Engineer: The target is a bacterial two-component transcriptional regulator of the winged helix family: MVDAGDLVIDLGAATVTRAGERVHLTPREWGVLQMLVAHRGRLVTQRQLLQTVWGPAYTEETQYLRVYMGQLRRKLETDPAHPRHLITEAGRGYRFEVPAAGERPSEDR

The starting design is an 89-residue minibinder: QNFFSMDINSKAAKEFVSYLARRFKISKESARVIFFILQDLAEAGTDDKDEYIDYLKEILNDNTDISPDASDEDIEEAVEQFLEMLKKQ

Predicted starting complex, target first:
């Protein structure tokens, strides 16, 4: 169970809720999200995502990832244009961020 | 049915991707994006044609570099052809 503020992601149950409401993800949307959340705070490369979600023959098809990340942001981010959790590491891949005490403190906590 | 039951390298999938490329006037790489979106919806259990159409419209509207000239008619026809191809499986 990963609690990222408004997002609650349960990898064991394969569920995600946003602000208490269940969010429907397609199988590949889930596959991308699961990979990022399992490695939260760390870079997951474009190649790792493609090979895991689309299969071992897929290494350079970065357009697929851009489309699926867009859909995940639309469904999970408060502002998809300024993501807080689903971060692009330009030219390298993507990372899932969970708020951490002291790194990006809420002023009020 | 299992994930990825329709192999992208199958004859049916290759013919469908070629059809998409011609219909939408796009590269085969971009056509494969559309194919995987439709396949993903099928694997999710989507059985309403309008749901496929609406989802694909949303994605193409947000990603104009995939298919800048896609019409509603192109999208509807592509979904119909995809669903017919699946019925032949």
């Amino acid at each position: 169970m990963v609690d990222a503020g408004d997002l609650v992601i349960d990898l064991g149950a394969a569920t995600v809720t946003r602000a208490g409401e269940r969010v429907h993800l397609t199988p590949r949307e889930w596959g991308v999200l699961q990979m990022l959340v399992a490695h939260r705070g760390r870079l997951v490369t474009q190649r790792q995502l493609l090979q895991t979600v689309w299969g071992p023959a897929y290494t350079e098809e970065t357009q697929y990832l851009r489309v699926y990340m867009g859909q995940l942001r639309r469904k999970l981010e408060t502002d998809p244009a300024h993501p807080r959790h689903l971060i692009t590491e330009a030219g390298r891949g993507y990372r899932f961020e969970v708020p951490a005490a002291g790194e990006r403190p809420s002023e009020d906590r | 049915q299992n994930f990825f039951s329709m192999d992208i390298n199958s004859k049916a999938a290759k013919e469908f991707v070629s059809y998409l490329a011609r219909r939408f006037k796009i590269s085969k790489e971009s056509a494969r994006v559309i194919f995987f979106i439709l396949q993903d919806l099928a694997e999710a259990g989507t059985d309403d044609k309008d749901e496929y159409i609406d989802y694909l419209k949303e994605i193409l509207n947000d990603n104009t570099d995939i298919s800048p000239d896609a019409s509603d008619e192109d999208i509807e026809e592509a979904v119909e052809q995809f669903l017919e191809m699946l019925k032949k499986q």

Where do they meet?

Analyst: All structures and binding effects here are predicted by computation, with no experimental measurement behind them. The binder's second helix crosses target T26, P27, R28, W54, Y58, Q63, Y64, V67 and Y68. Binder V33 and F36 supply hydrophobic contact, while Q39 and D40 make hydrogen bonds. The third helix and following loop reach target E29, R66, V67, Q71 and R74. Each trial mutates the baseline, the best binder so far.

Engineer: What does I8→L/R32→K/L41→D do?

Analyst: It is far inferior by the score, with no reliable binding pose. The original side chains only graze target Y58, Y64 and T26, respectively. Putting a charge in place of helical L41 may disturb the binder's fold, but that mutation isn't tested alone.

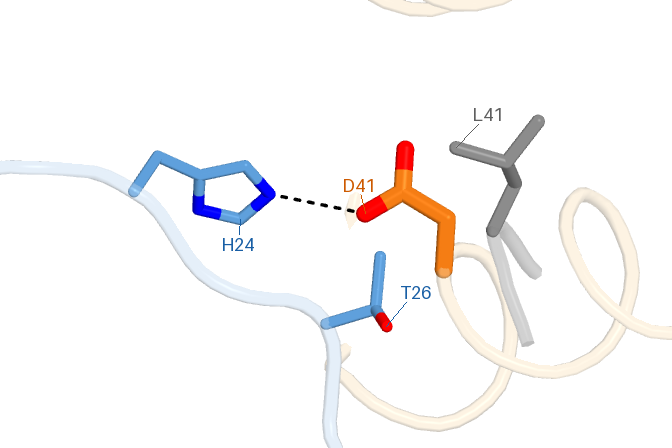
Binder L41→D near target H24 and T26, with the old side chain gray, the new one orange and target residues blue. In every panel, a dashed line is a polar contact in that particular model; the discussion ignores those that don't recur across predictions.

Engineer: And E29→V/I59→Y/N63→W?

Analyst: The score puts it far below the baseline. Binder V29 stays at the fringe. Position 59 shifts from target Q71 to V67, and position 63 from target V67 to Q63. The two bulky rings may fit this surface poorly.

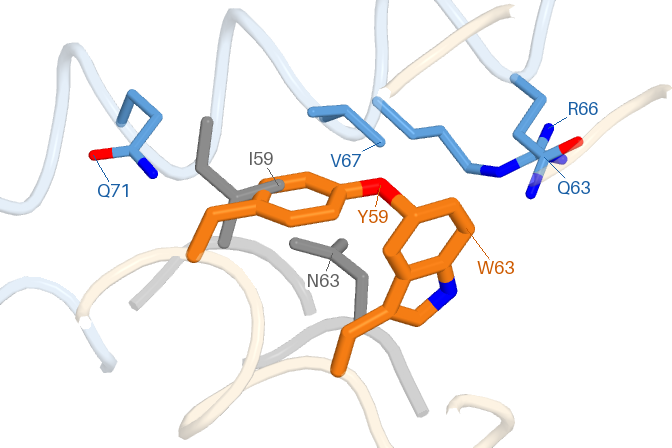
Binder I59→Y/N63→W with target Q63, R66, V67 and Q71.

Engineer: How about E29→I/Q39→E/D65→A?

Analyst: That trial is inferior. Binder I29 settles against target Q63, and binder E39 turns a hydrogen bond with target R28 into a salt bridge. However, binder A65 gives up the salt bridge to target R66 for a backbone hydrogen bond to Q63, and binder E58 loses its bond to target Q71. The gains apparently don't cover the losses.

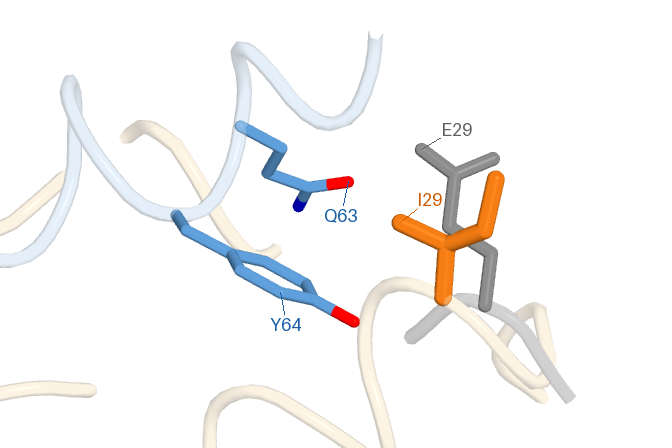
Binder E29→I beside target Q63 and Y64.

Engineer: What happens with F3→H/E29→R/V33→A?

Analyst: The result is far inferior. Binder R29 reaches target E61 and the backbone of E60, but binder H3 leaves target P27, and the small A33 retains only target Y64, losing Q63 and V67. Binder F36 also slips off target R28 and W54. A peripheral salt bridge seems a poor trade for central packing.

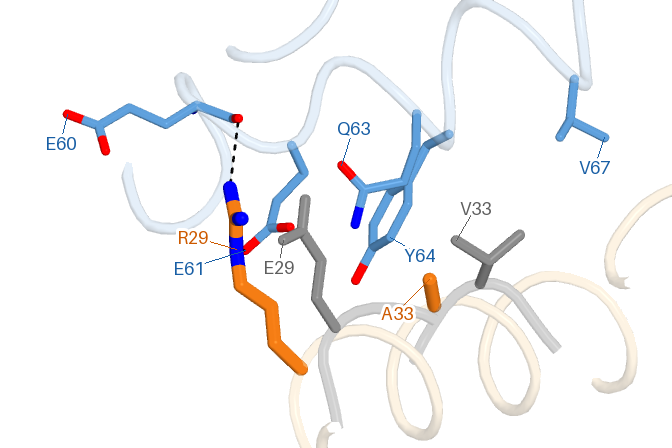
Binder E29→R/V33→A with target E60, E61, Q63, Y64 and V67.

Engineer: Suppose we take F3→Y/D40→V/E58→Q.

Analyst: It scores as far inferior, and its placement is uncertain. In the baseline, binder D40 hydrogen-bonds to target T26, Y68 and the R28 backbone, which valine's side chain cannot do. That is a plausible cause, though the mutations also alter the ring against target P27 and remove the charge paired with target R74.

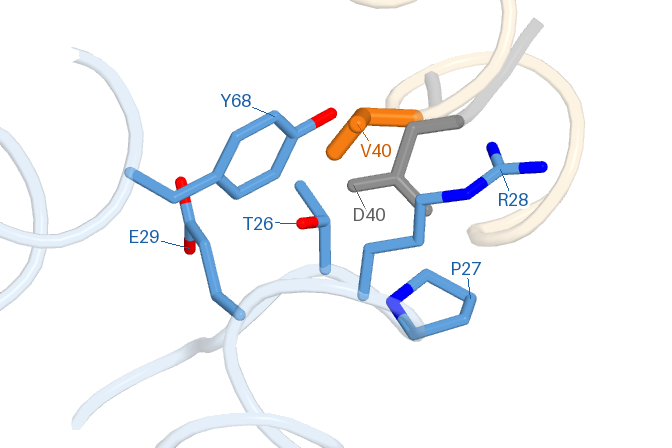
Binder D40→V, overlaid on the baseline pose, with target T26, P27, R28, E29 and Y68.

Engineer: Where does I8→V/E58→K/D65→E land?

Analyst: Below the baseline: it is inferior by the score. Binder V8 remains marginal. Binder K58 loses the hydrogen bond to target Q71 and the salt bridge to R74, whose positive charge may repel it. Binder E65 doesn't keep the pairing with target R66 here.

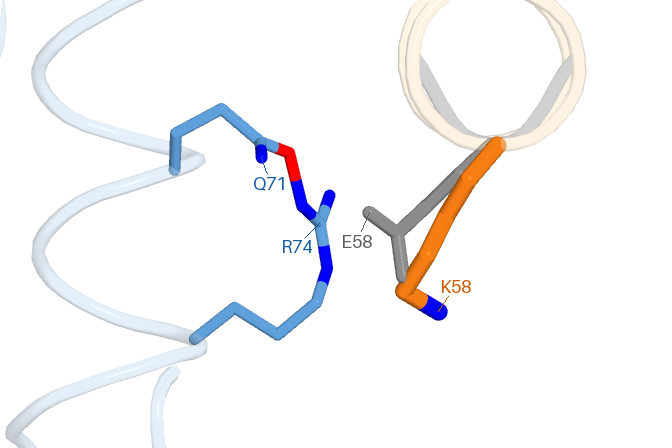
Binder E58→K near target Q71 and R74.

Engineer: What about F4→Y/I37→M/D40→S?

Analyst: Far inferior, with no dependable pose. Binder F4 and I37 only brush the target beforehand, so suspicion falls on D40. Serine can hydrogen-bond, but it is shorter and uncharged, and probably cannot hold target T26, R28 and Y68 together.

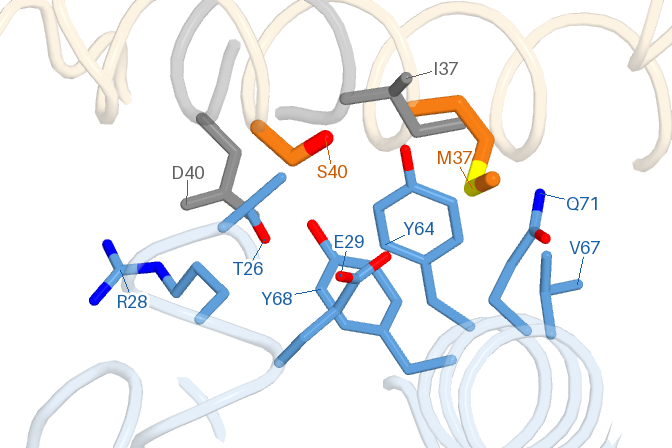
Binder D40→S/I37→M with target T26, R28, E29, Y64, V67, Y68 and Q71.

Engineer: And I8→Y/Y55→A/I59→L?

Analyst: By the score this is far inferior, and the complex is unresolved. Alanine removes the hydroxyl that binder Y55 offers target E29, along with a ring that may support the fold. Leucine reshapes the side chain facing target Q71, and tyrosine enlarges a marginal position. Their effects can't be separated.

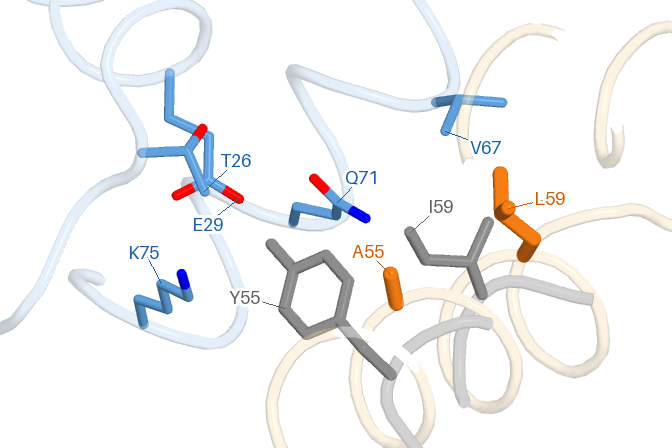
Binder Y55→A/I59→L with target T26, E29, V67, Q71 and K75.

Engineer: How does Y55→H/D62→G/D65→S fare?

Analyst: It comes out far inferior. Binder H55, shorter than tyrosine, no longer bonds to target E29. Binder G62 and S65 give up the salt bridges to target R74 and R66. Glycine may also loosen the third helix.

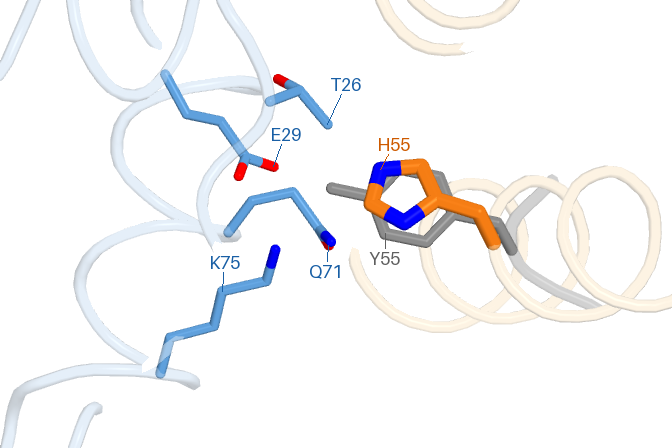
Binder Y55→H with target T26, E29, Q71 and K75.

Engineer: Consider I8→V/E29→K/N63→F.

Analyst: The score rates that far inferior. Binder V8 sits clear of the target, K29 pairs with target E61, and position 63 moves from target V67 to Q63, as it does with tryptophan. Binder E58 and I59 both lose target Q71, suggesting that the third helix is displaced.

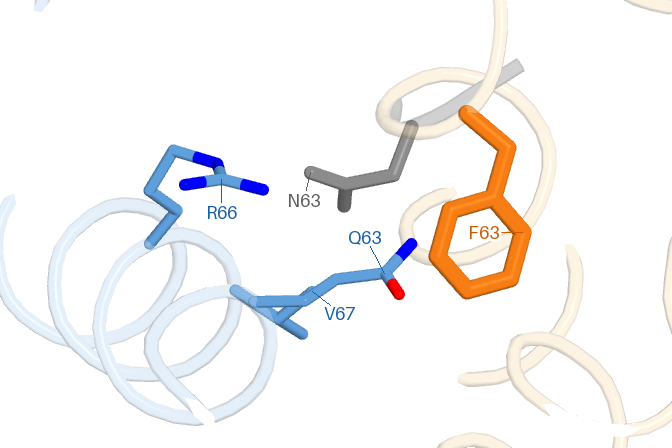
Binder N63→F near target Q63, R66 and V67.

Engineer: What does E29→A/V33→L/D65→E give?

Analyst: A superior design by the score, which becomes the baseline. Binder position 29, previously marginal, now makes a backbone hydrogen bond to target Y64. The larger L33 retains target Q63, Y64 and V67. Binder F36 gains a backbone bond with target R28, and I37 meets target Y68, although E65 lacks the R66 salt bridge. Alanine and leucine may seat the helix better, but neither is isolated.

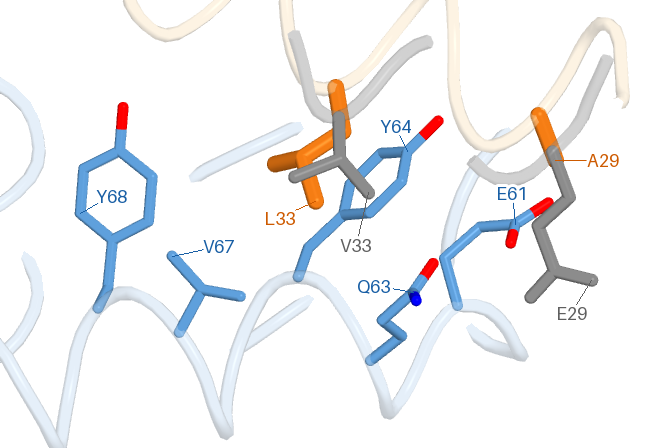
Binder V33→L/E29→A with target E61, Q63, Y64, V67 and Y68.

Engineer: From there, E43→D/Y55→F/E58→F?

Analyst: That is inferior to the new baseline, where binder Y55 hydrogen-bonds to target E29, Q71 and K75. Without the hydroxyl, F55 merely rests against target Q71. Binder F58 touches target R74 but cannot form a salt bridge, and the shorter D43 withdraws from target P27. Nonpolar rings seem ill suited to this polar patch.

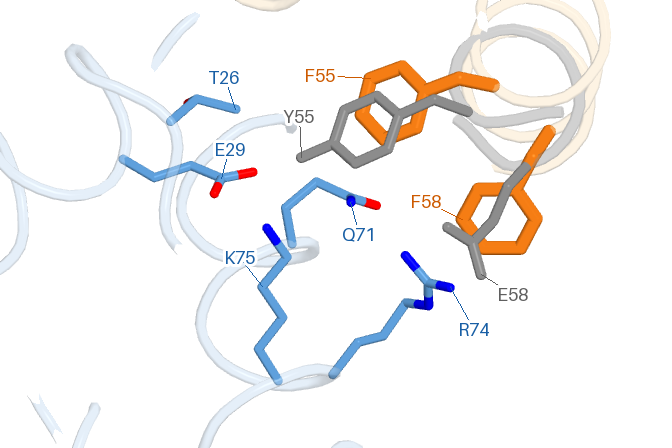
Binder Y55→F/E58→F with target T26, E29, Q71, R74 and K75.

Engineer: And A44→E/I59→V/L60→F?

Analyst: The score marks it inferior. Binder E44 gains a hydrogen bond to target H24, but the smaller V59 loosens its contact with target V67 and Q71, and binder Y55 loses its bond to target K75. Position 60 stays off the interface, so any effect there is probably on the fold.

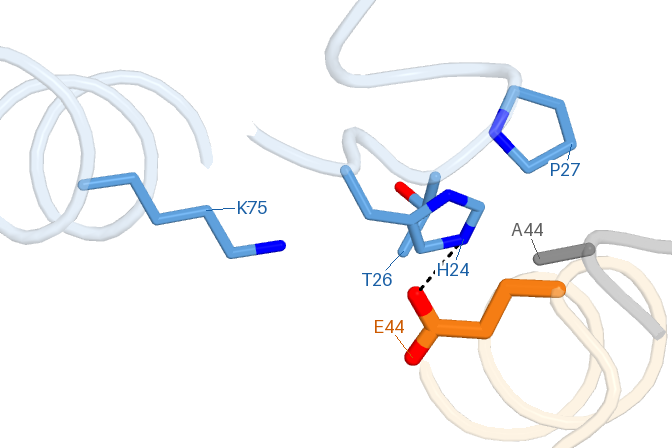
Binder A44→E with target H24, T26, P27 and K75.

Engineer: What comes of Q39→L/L41→P/I59→L?

Analyst: A far inferior design. Binder L39 cannot hydrogen-bond to target R28, and L59 keeps target Q71 but loses V67. Proline lacks the backbone NH a helix needs, so P41 may distort the second helix. That would fit the loss of backbone bonds from binder A29 and F36.

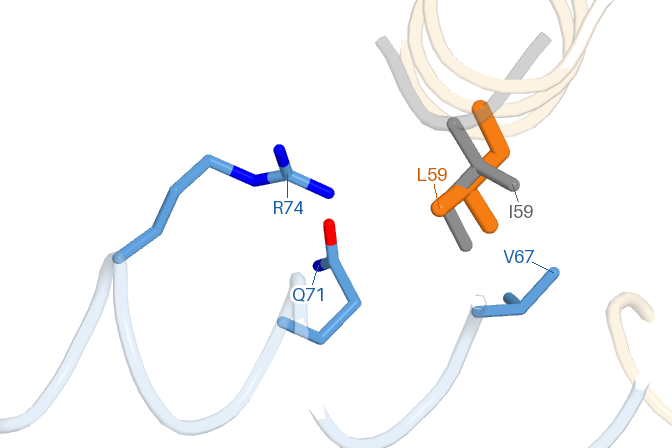
Binder I59→L near target V67, Q71 and R74.

Engineer: How about S30→N/R32→E/E58→D?

Analyst: This trial is superior by the score and is carried forward as the baseline. Binder N30 hydrogen-bonds to target Q63, which serine only skims. Binder E32 lies against target Y58 and hydrogen-bonds to it, where arginine makes little contact. Binder E65 now pairs with target R66. Meanwhile binder D58 leaves target R74, so that salt bridge appears dispensable. The new polar contacts plausibly outweigh its loss.

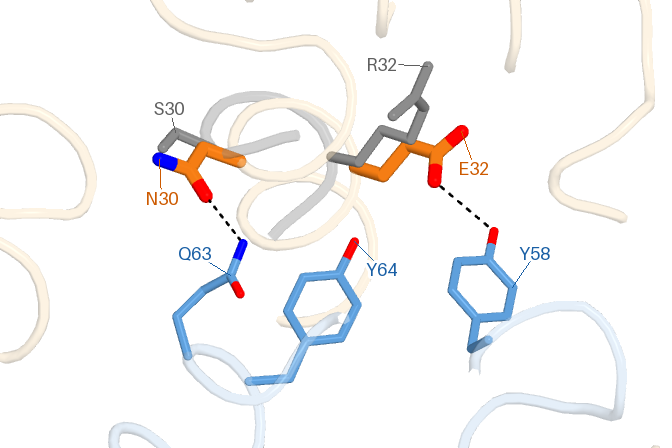
Binder R32→E/S30→N with target Y58, Q63 and Y64.

Engineer: What is the effect of Y55→W/I59→V/E65→H?

Analyst: It ranks as inferior. Binder W55 leans on target Q71 but makes none of tyrosine's hydrogen bonds. Binder V59 again seems too small for target V67 and Q71, and H65 drops the salt bridge to target R66.

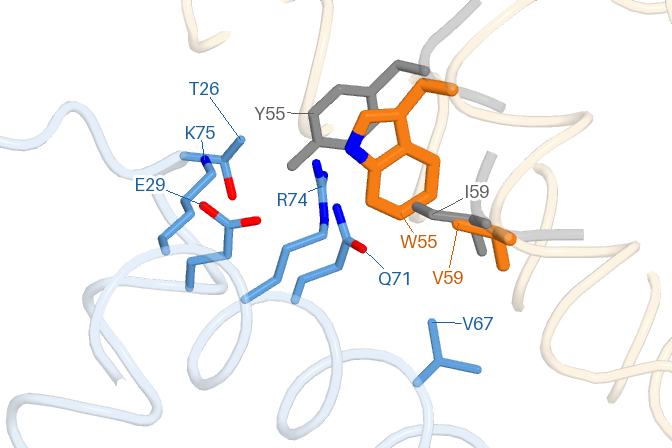
Binder Y55→W/I59→V with target T26, E29, V67, Q71, R74 and K75.

Engineer: And N30→H/E32→Y/Q39→D?

Analyst: Far inferior by the score. Binder H30 and Y32 lose the hydrogen bonds to target Q63 and Y58, perhaps because rigid rings cannot adopt the same geometry. Binder D39 forms a salt bridge with target R28, but, as with glutamate earlier, that doesn't rescue the combination.

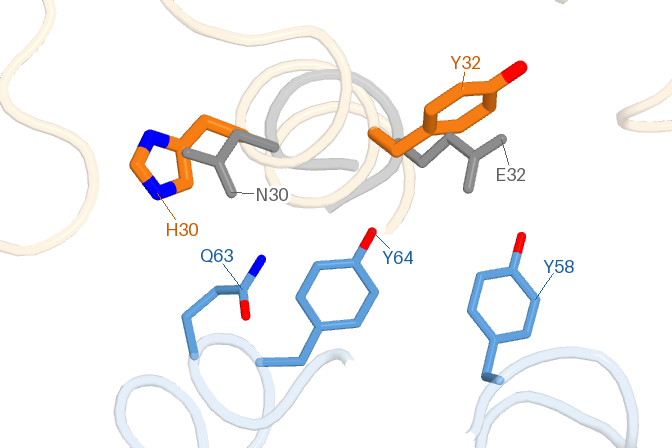
Binder E32→Y/N30→H with target Y58, Q63 and Y64.

Engineer: What about D40→S/Y55→K/D58→Y?

Analyst: The score is far inferior, and no trustworthy pose emerges. Binder D58 has no stable contact to lose, but the other mutations replace the aspartate bonded to target T26, R28 and Y68 and the tyrosine bonded to target E29, Q71 and K75. Disrupting both networks probably leaves the binder poorly anchored.

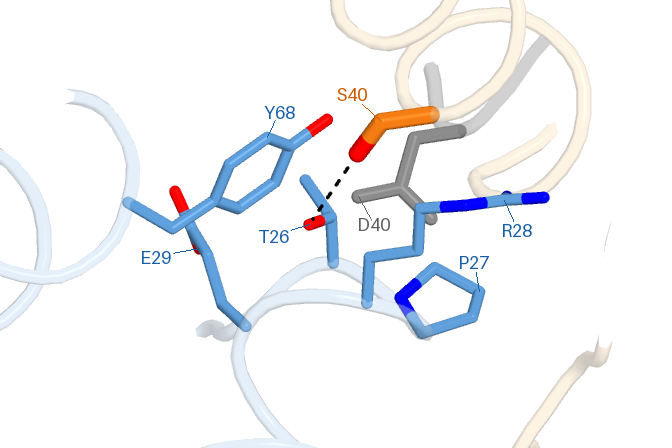
Binder D40→S with target T26, P27, R28, E29 and Y68.

Engineer: Which design is best overall?

Analyst: The one carrying E29→A/S30→N/R32→E/V33→L/E58→D/D65→E. It is far superior to the start by the score, and its interface is confidently predicted.

Its sequence is: QNFFSMDINSKAAKEFVSYLARRFKISKANAELIFFILQDLAEAGTDDKDEYIDYLKDILNDNTEISPDASDEDIEEAVEQFLEMLKKQ

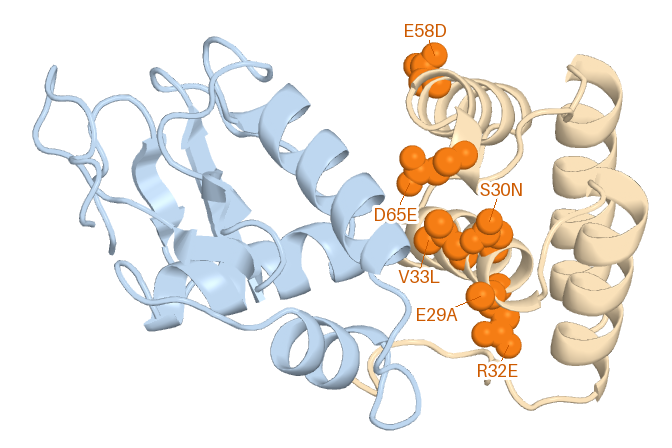
The final complex, with the target pale blue, the binder pale orange and side chains that differ from the start as orange spheres.

Engineer: So what does this target want from a binder?

Analyst: The predictions favor a hydrophobic center held by well-placed hydrogen bonds. Binder F36 supplies a ring against target R28, W54, Y58 and Y64. Aliphatic L33, I37 and I59 cover target Y64, V67, Y68 and Q71, while binder F4 rests against target P27 and R28.

Aspartate is favored at binder 40, facing target T26, Y68 and the R28 backbone; every trial replacing it loses a reliable pose. Tyrosine is favored at binder 55, bonding to target E29, Q71 and K75. Around the rim, the predictions favor a small residue at binder 29, asparagine at 30 for target Q63, glutamate at 32 for target Y58, glutamine at 39 for target R28 and an acid at 65 for target R66.

They disfavor shrinking binder 33 or 59, aromatic rings at 63, proline or aspartate at 41, and gaining a salt bridge at the expense of central contacts. Since every trial combines mutations, each single-position preference remains an inference.